# Designing a minibinder for PhoB

The target is the phosphate regulon transcriptional regulatory protein PhoB (SphR) from Labilithrix.

Target sequence: MARASQPDAIVLDAALPDASGIEVCTVLRKDPSTRRSFLVVASTNADEDDRVAAFEAGADDWIRKPFSTRELLLRVRAILRRRGRRLPEDTLSLGPLRIERAARRVTVSEERIELTRREFDLLLRLADGRGRVQTRESLVAELWPDEAPSLRVVDTTVKRLRRKMGPSGAWIRTLRGIGYQLTSEG

Starting binder: SDDDVAFFELLYPDGGLAVFRVAKYFYVVAVRFPPDADDDAREAAHAFALIVQALLDEIEAEGEEDDDDEDEDERDERVRAELDRRIARLLRQ

A model of the two together, with the target as the first chain:
Amino acid sequence: MARASQPDAIVLDAALPDASGIEVCTVLRKDPSTRRSFLVVASTNADEDDRVAAFEAGADDWIRKPFSTRELLLRVRAILRRRGRRLPEDTLSLGPLRIERAARRVTVSEERIELTRREFDLLLRLADGRGRVQTRESLVAELWPDEAPSLRVVDTTVKRLRRKMGPSGAWIRTLRGIGYQLTSEG
Amino acid sequence: SDDDVAFFELLYPDGGLAVFRVAKYFYVVAVRFPPDADDDAREAAHAFALIVQALLDEIEAEGEEDDDDEDEDERDERVRAELDRRIARLLRQ
Repeated sequence: MARASQPDAIVLDAALPDASGIEVCTVLRKDPSTRRSFLVVASTNADEDDRVAAFEAGADDWIRKPFSTRELLLRVRAILRRRGRRLPEDTLSLGPLRIERAARRVTVSEERIELTRREFDLLLRLADGRGRVQTRESLVAELWPDEAPSLRVVDTTVKRLRRKMGPSGAWIRTLRGIGYQLTSEG
Repeated sequence: SDDDVAFFELLYPDGGLAVFRVAKYFYVVAVRFPPDADDDAREAAHAFALIVQALLDEIEAEGEEDDDDEDEDERDERVRAELDRRIARLLRQ
């Protein structure tokens, strides 16, 4: 489930049609990839017995639903503002290139291009870099975090991405021996 | 048993979020931080994960009466598309 990514935090619902989310907590605590994750159980049930059972199964926190998404969003914005940051933009545009983060959709001159997961993540990482150079090492670390591939995997992925982008592929610039950047012009 | 492919993924500069479908209408939201994340960054990511879980709950509640004839693939597509739209709206605020 979430084992390959080794998440830092996991949020799950206490209620299942077929089984209890409390049983899922027990499984997550036995799995080496998730046993150290901060585990939050969300539940509509105010029953104290269920809350106690969640903590006994290994939950680190228990939160009653429903939450106010508006209040949570305001909290996120306040935390980020304190850090000098903002929520990332959903839509990134660079000339004819448009990237929709949540939809995982890319268009070039209003024509959708089909990217693999790795190709999209690479493009998005370069776009989030705001024209800054991303080293091959940083790209491997961020896009292949639980693997130890050759740095050449980045080069191969960039080659495929450029080909799919057509003329806009030239906007992915190679800095020999260093990495890649996405910029419409110098 | 294990599924390396998430139902939905969102990558952003300060981390990543993945949603895994465990059963019909049961989702797990997992969050990863940059290695150097401090406590404030972790709190913000945790709150964002709660928002995503709440959006999934809303989608489930709104769709229950009208989807008797949906097959599993159609339901998955509908839920994914709706989650996408709600997250996109959130990020545009």

Nothing here was tested at the bench: all structures and binding effects are computed predictions.

## 1. F33Y and D40N

The binder's loop residue F33 touches target D8 and A9, while its helical D40 salt-bridges target R82 and rests on R83. With F33Y and D40N, is binding predicted to be tighter than for the reference, the best design so far?

No, far weaker, and the start remains the reference. No reliable complex emerges. Losing the charge that pairs with R82 may matter, but so may the added hydroxyl.

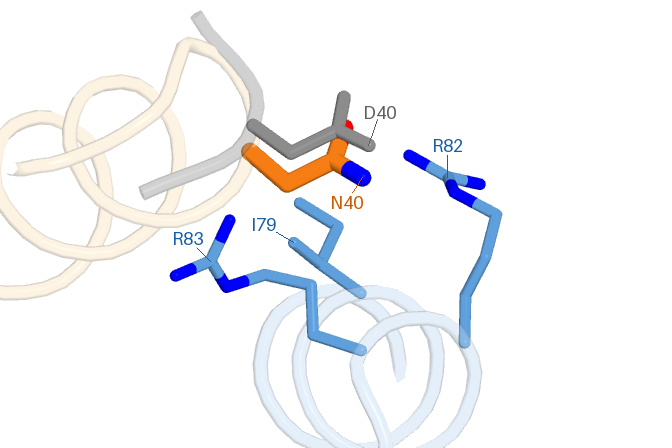
D40N near target I79, R82 and R83, with the old side chain gray, the new one orange and target residues blue. Here and below, any dashes link polar atoms that lie close in one sampled model; the text counts only contacts that most of the models share.

## 2. E43Q

E43, in the binder's first helix, lies against target I79. Would I regret ordering E43Q, going by predicted binding?

Probably: binding falls sharply, so the edit is dropped. The model cannot place this variant confidently. Glutamine keeps the shape and removes the charge, but the I79 contact alone does not explain the loss.

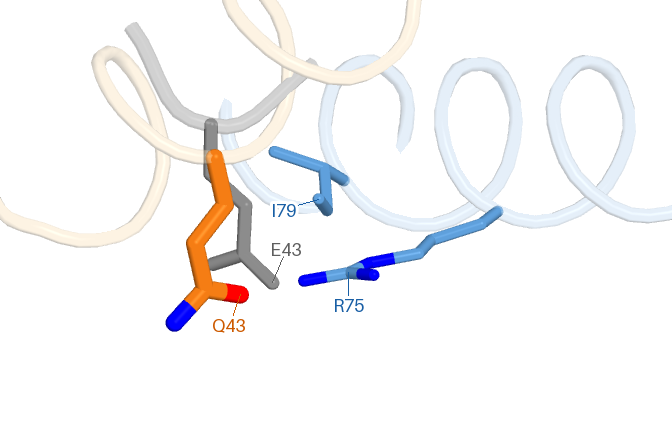
E43Q near target R75 and I79.

## 3. R32E

R32, on the binder's third strand, touches target P7 and P145. Could R32E weaken the modelled interaction?

Unlikely; it should strengthen it, and this variant becomes the reference. E32 only grazes target D8, while binder P13 trades target D128 for R85. The contacts offer no clear reason for the gain.

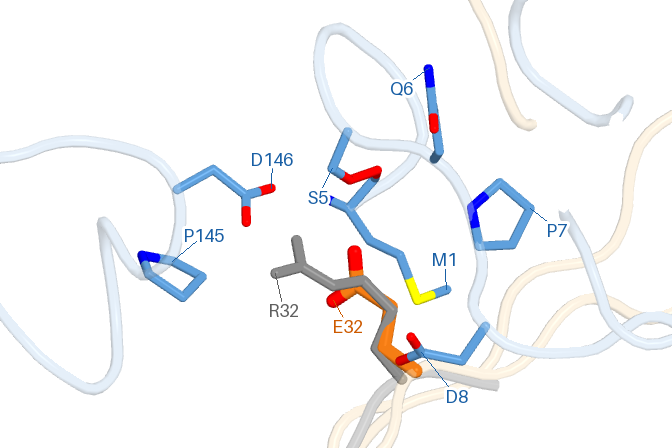
R32E near target P7, D8 and P145.

## 4. D14N

The binder's loop residue D14 forms salt bridges with target R83 and R85. Would D14N help or hurt the predicted interaction?

Hurt, badly, and the reference stands. No dependable pose is found. Asparagine is similar in size but neutral, suggesting that this pose relies on charge pairing with the arginines.

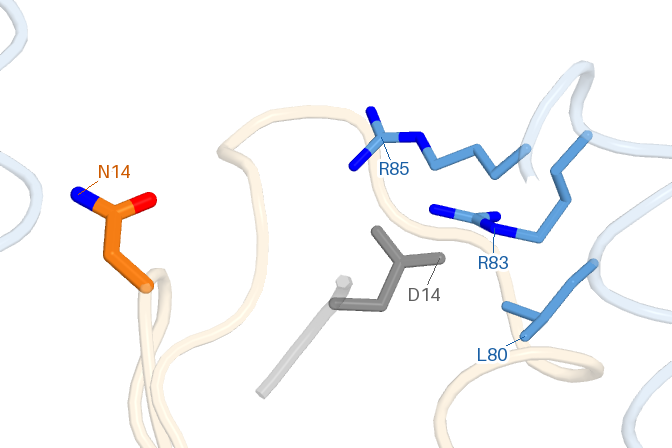
D14N near target L80, R83 and R85.

## 5. Y25W and E43D

Binder Y25, in a loop, brushes target D18, and helical E43 still meets target I79. Is the variant with Y25W and E43D expected to bind more tightly than the reference?

No, much less tightly, and both edits are discarded. Its placement is uncertain. The larger ring may fit poorly, or the shorter acid may lose I79; the effects cannot be separated.

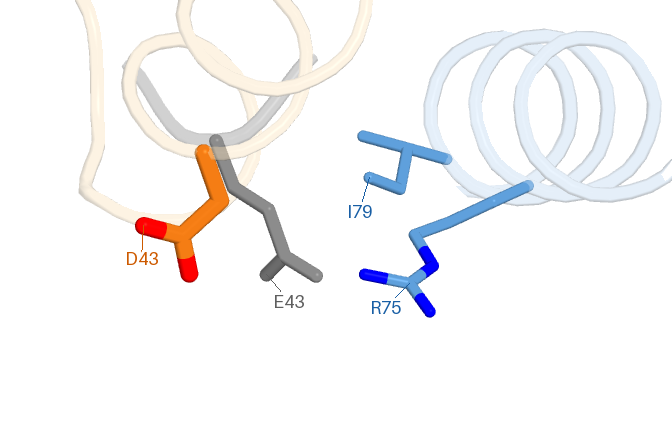
E43D near target R75 and I79.

## 6. V28T, F33L and E43Q

On the binder's third strand, V28 contacts target I10 and L12. Binder F33 touches target D8, also through a backbone hydrogen bond, and E43 touches target I79. Judging by the prediction, would I regret ordering V28T, F33L and E43Q together?

No, binding improves, and all three enter the reference. The new side chains keep the same neighbors, though L33 lacks the hydrogen bond. The pose shifts: binder D38 and D40 gain salt bridges to target R85 and R83 respectively, while D14 loses R83. These new pairings may help, but no single edit earns the credit. E43Q fared badly alone, so its effect seems to depend on context.

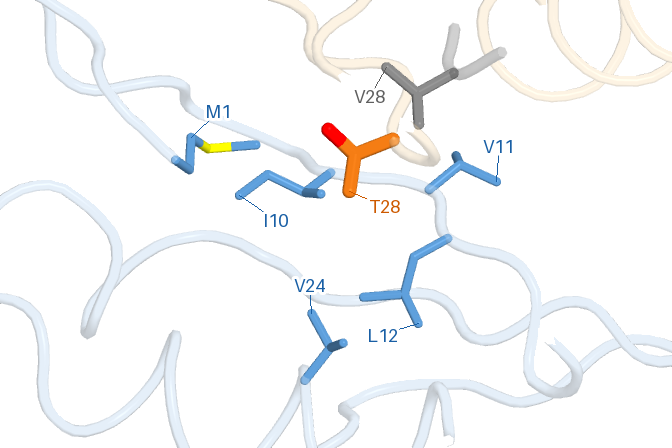
V28T near target I10, V11 and L12.

## 7. D57P

D57, in the binder's first helix, salt-bridges target K65 while sitting near the like-charged target D13. Could D57P weaken the computed interaction?

Yes, greatly, so D57 stays. No convincing complex forms. Proline removes the bridge and lacks the backbone NH a helix uses, costs that probably outweigh any relief from repulsion.

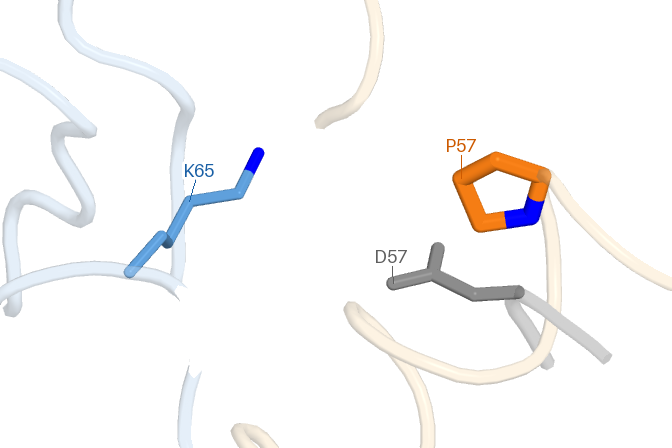
D57P beside target K65.

## 8. L17W

L17, on the binder's second strand, rests against target R125. Does the model expect L17W to help or hurt?

Hurt, by a wide margin, and leucine is kept. W17 finds no lasting partner. The binder moves, losing the bridges from D38 to target R85 and from D40 to target R83. Tryptophan may be too bulky for the earlier arrangement.

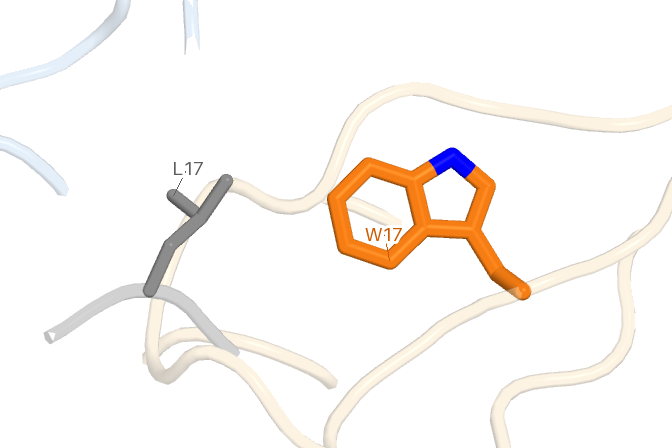
L17W, with no target residue close enough to be drawn.

## 9. F26K

In the reference, the binder's loop residue F26 has no persistent target contact. Is the F26K variant predicted to bind more tightly?

Yes, and it becomes the reference. K26 forms a salt bridge with target D18, while binder Y25 gains target A2 and binder Y27 gains target M1 and A19. Replacing an idle ring with a complementary charge plausibly anchors the loop.

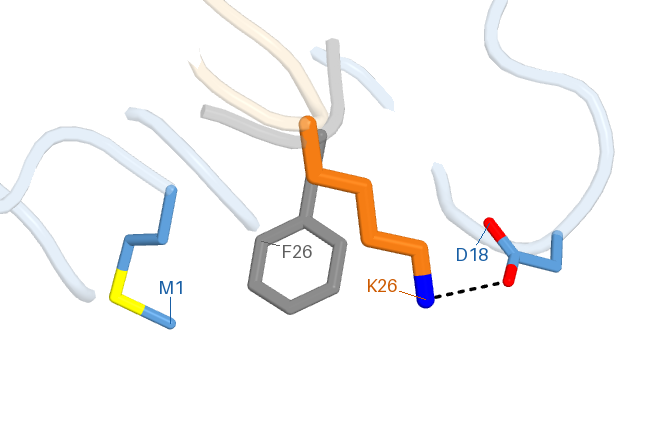
F26K near target M1 and D18.

## 10. Y25F, K26L and D38I

All three positions lie in binder loops. Y25 touches target M1, A2 and R3 and hydrogen-bonds to the backbone of A4. K26 pairs with target D18, and D38 with target R83 and R85. Would the predicted binding make me regret ordering Y25F, K26L and D38I?

Probably: it gets far worse, and none is kept. The model settles on no trustworthy pose. Each edit removes a polar group that had a partner, a likely cause, though their shares are unknown.

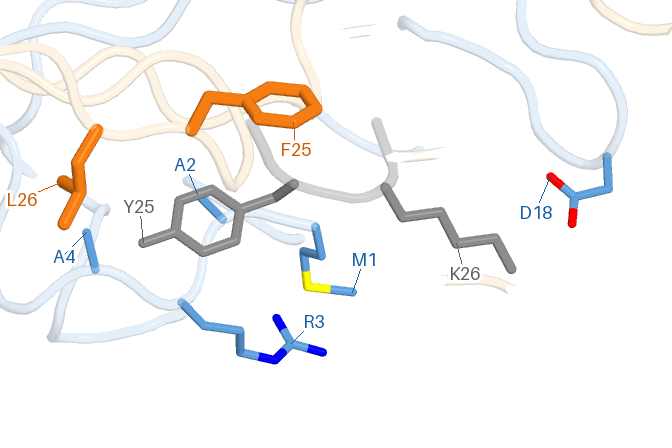
Y25F and K26L near target M1, A2, R3, A4 and D18.

## 11. H46A and A49G

In the binder's first helix, H46 hydrogen-bonds to target D8 and touches A9 and F38, while A49 skims target V11. Could H46A and A49G weaken the predicted interaction?

Unlikely; it should grow stronger, and both join the reference. A46 keeps F38, and G49 still skims V11. The pose changes, bringing binder Y12 against target L80 and R132 and into a hydrogen bond with R83, while binder F8 leaves target V76 and L87. Smaller side chains may let the binder settle into a better fit.

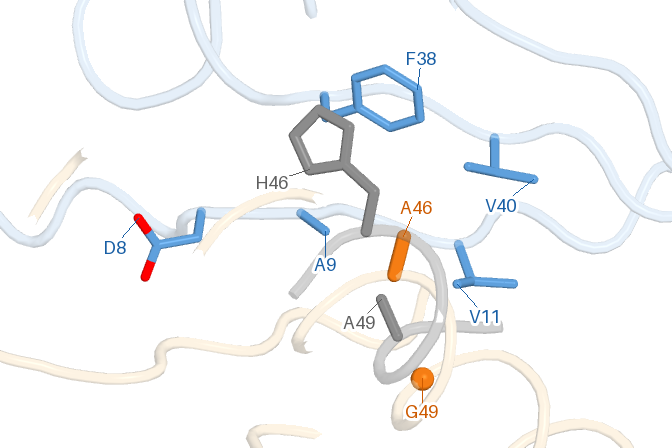
H46A and A49G near target D8, A9, V11, F38 and V40.

## 12. E32F, A44F and L90E

Binder E32, on the third strand, lightly touches target S5 through D8. In the binder's helices, A44 meets target I79, and L90 meets target T69 and L73. Would E32F, A44F and L90E help or hurt modelled binding?

Hurt, severely, leaving the reference unchanged. The complex is no longer predicted with confidence. A ring could crowd I79, and an acid suits the nonpolar L73 poorly, but no edit is isolated.

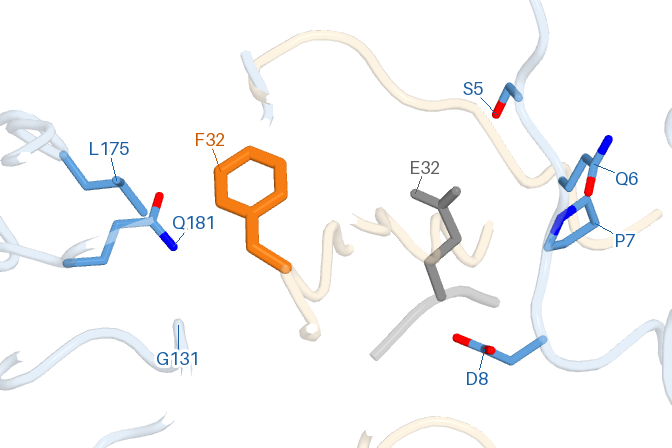
E32F near target S5, Q6, P7 and D8.

## 13. P35Y, A41Q and A54H

The binder's loop residue P35 touches target G131. In its first helix, A41 grazes target D8 and R83, and A54 contacts target F67. Do P35Y, A41Q and A54H give tighter computed binding?

No, weaker, and they are set aside. Y35 reaches target L94 and R130, Q41 rests on R83, and H54 adds target T69. However, binder L10 and A18 lose target L80, and binder D36 loses its bridge to R83. The added bulk may displace more useful contacts.

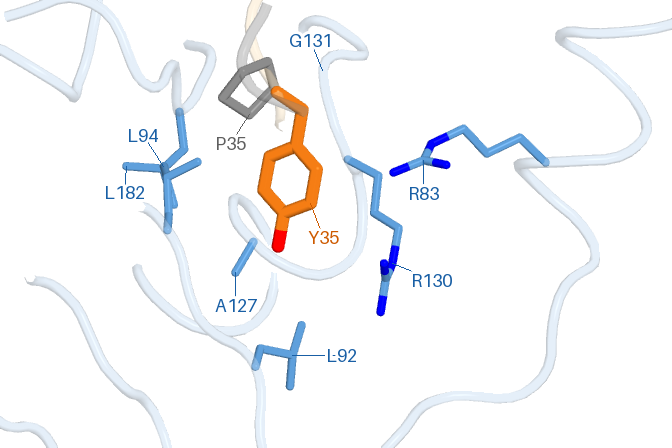
P35Y near target L94, R130 and G131.

## 14. R21K and R42V

R21, on the binder's second strand, hydrogen-bonds to target S5, and helical R42 lies against target D8 and F38. On predicted binding, is the variant with R21K and R42V an order I'd regret?

Probably: binding worsens, so both arginines stay. K21 has no consistent contact, V42 keeps only F38, and binder L17 loses its backbone pairing with target V133. Arginine's reach may matter at either position.

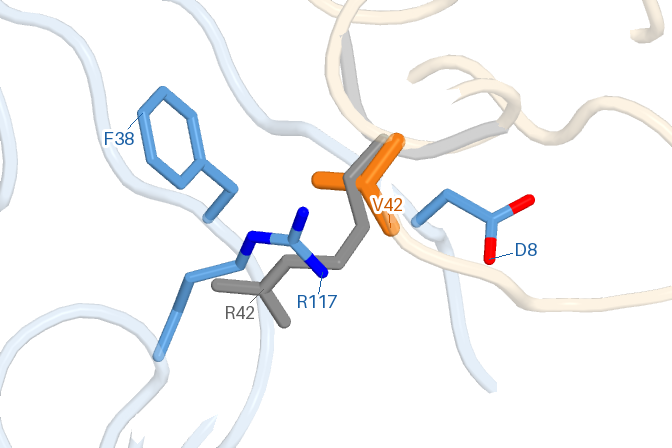
R42V near target D8, F38 and R117.

## 15. E9Q

E9, on the binder's first strand, touches target I178. Could E9Q weaken the interaction in the model?

Yes, substantially, and E9 is retained. In a shifted pose, Q9 merely brushes target L87, P88 and D128, and binder Y12 loses target L80, R83 and R132. Dislodging Y12 may explain the drop, though the contacts do not show why the charge matters.

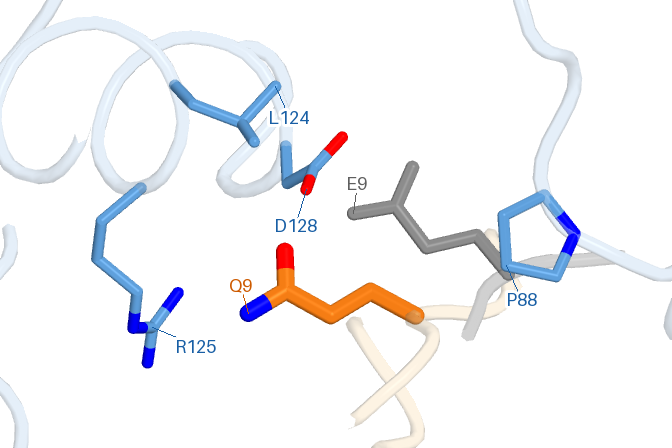
E9Q near target P88, L124, R125 and D128.

## 16. A41R

Binder A41, in the first helix, makes only slight contact with target D8 and R83. Is A41R expected to help or hurt binding?

Hurt, considerably, so alanine remains. R41 gains no stable partner, and target R83 loses both its hydrogen bond with binder Y12 and its bridge with binder D36. A long, positive side chain probably disturbs this arginine's neighborhood.

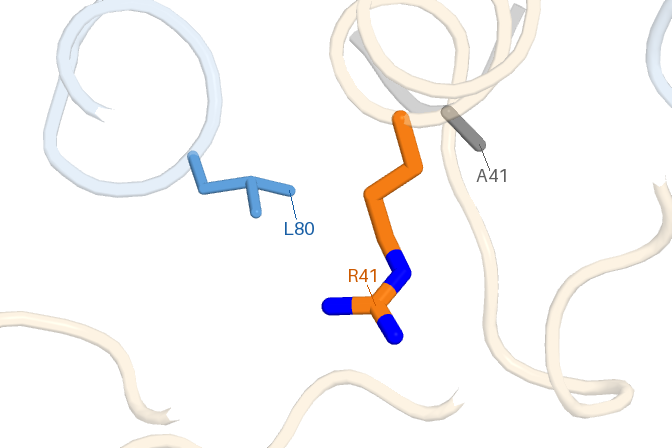
A41R near target L80.

## What the predictions favor

The best design comes from variant 11 and carries F26K, V28T, R32E, F33L, E43Q, H46A and A49G. It is predicted to bind far better than the start, with a confidently modelled interface.

Final binder: SDDDVAFFELLYPDGGLAVFRVAKYKYTVAVELPPDADDDARQAAAAFGLIVQALLDEIEAEGEEDDDDEDEDERDERVRAELDRRIARLLRQ

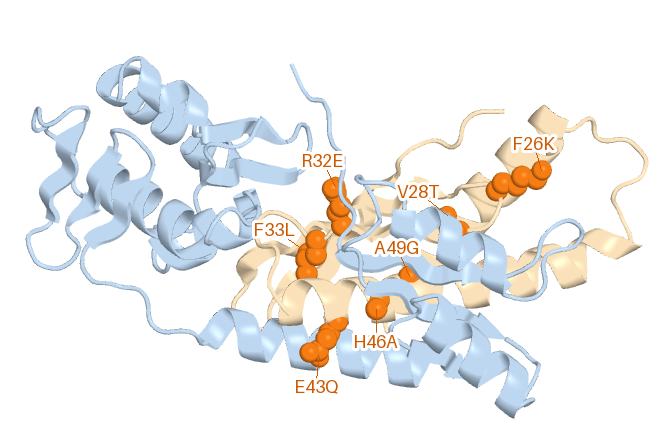
The final complex, with the target pale blue, the binder pale orange and side chains that differ from the start as orange spheres.

The modelled interface rests on backbone pairing: binder V29 with target V11, V31 with target D8 and A9, and L17 with target V133. Nonpolar side chains cover the target's hydrophobic surface, with binder L10, A18 and F20 at target V76 and L80, and binder L50, I51, A54 and L90 around target F67, L72 and L73. These are mostly untested individually.

The predictions favor complementary charges: acids at binder 36, 38 and 40 for target R82, R83 and R86, lysine at 26 for target D18, and aspartate at 57 for target K65. They also favor keeping binder E9, Y12 beside target R83, and small residues at 41 and, as a pair, 46 and 49.

They argue against tryptophan at binder 17, arginine at 41, proline at 57 and stripping charges that have partners. Even a conservative edit needs judging in context, as E43Q shows.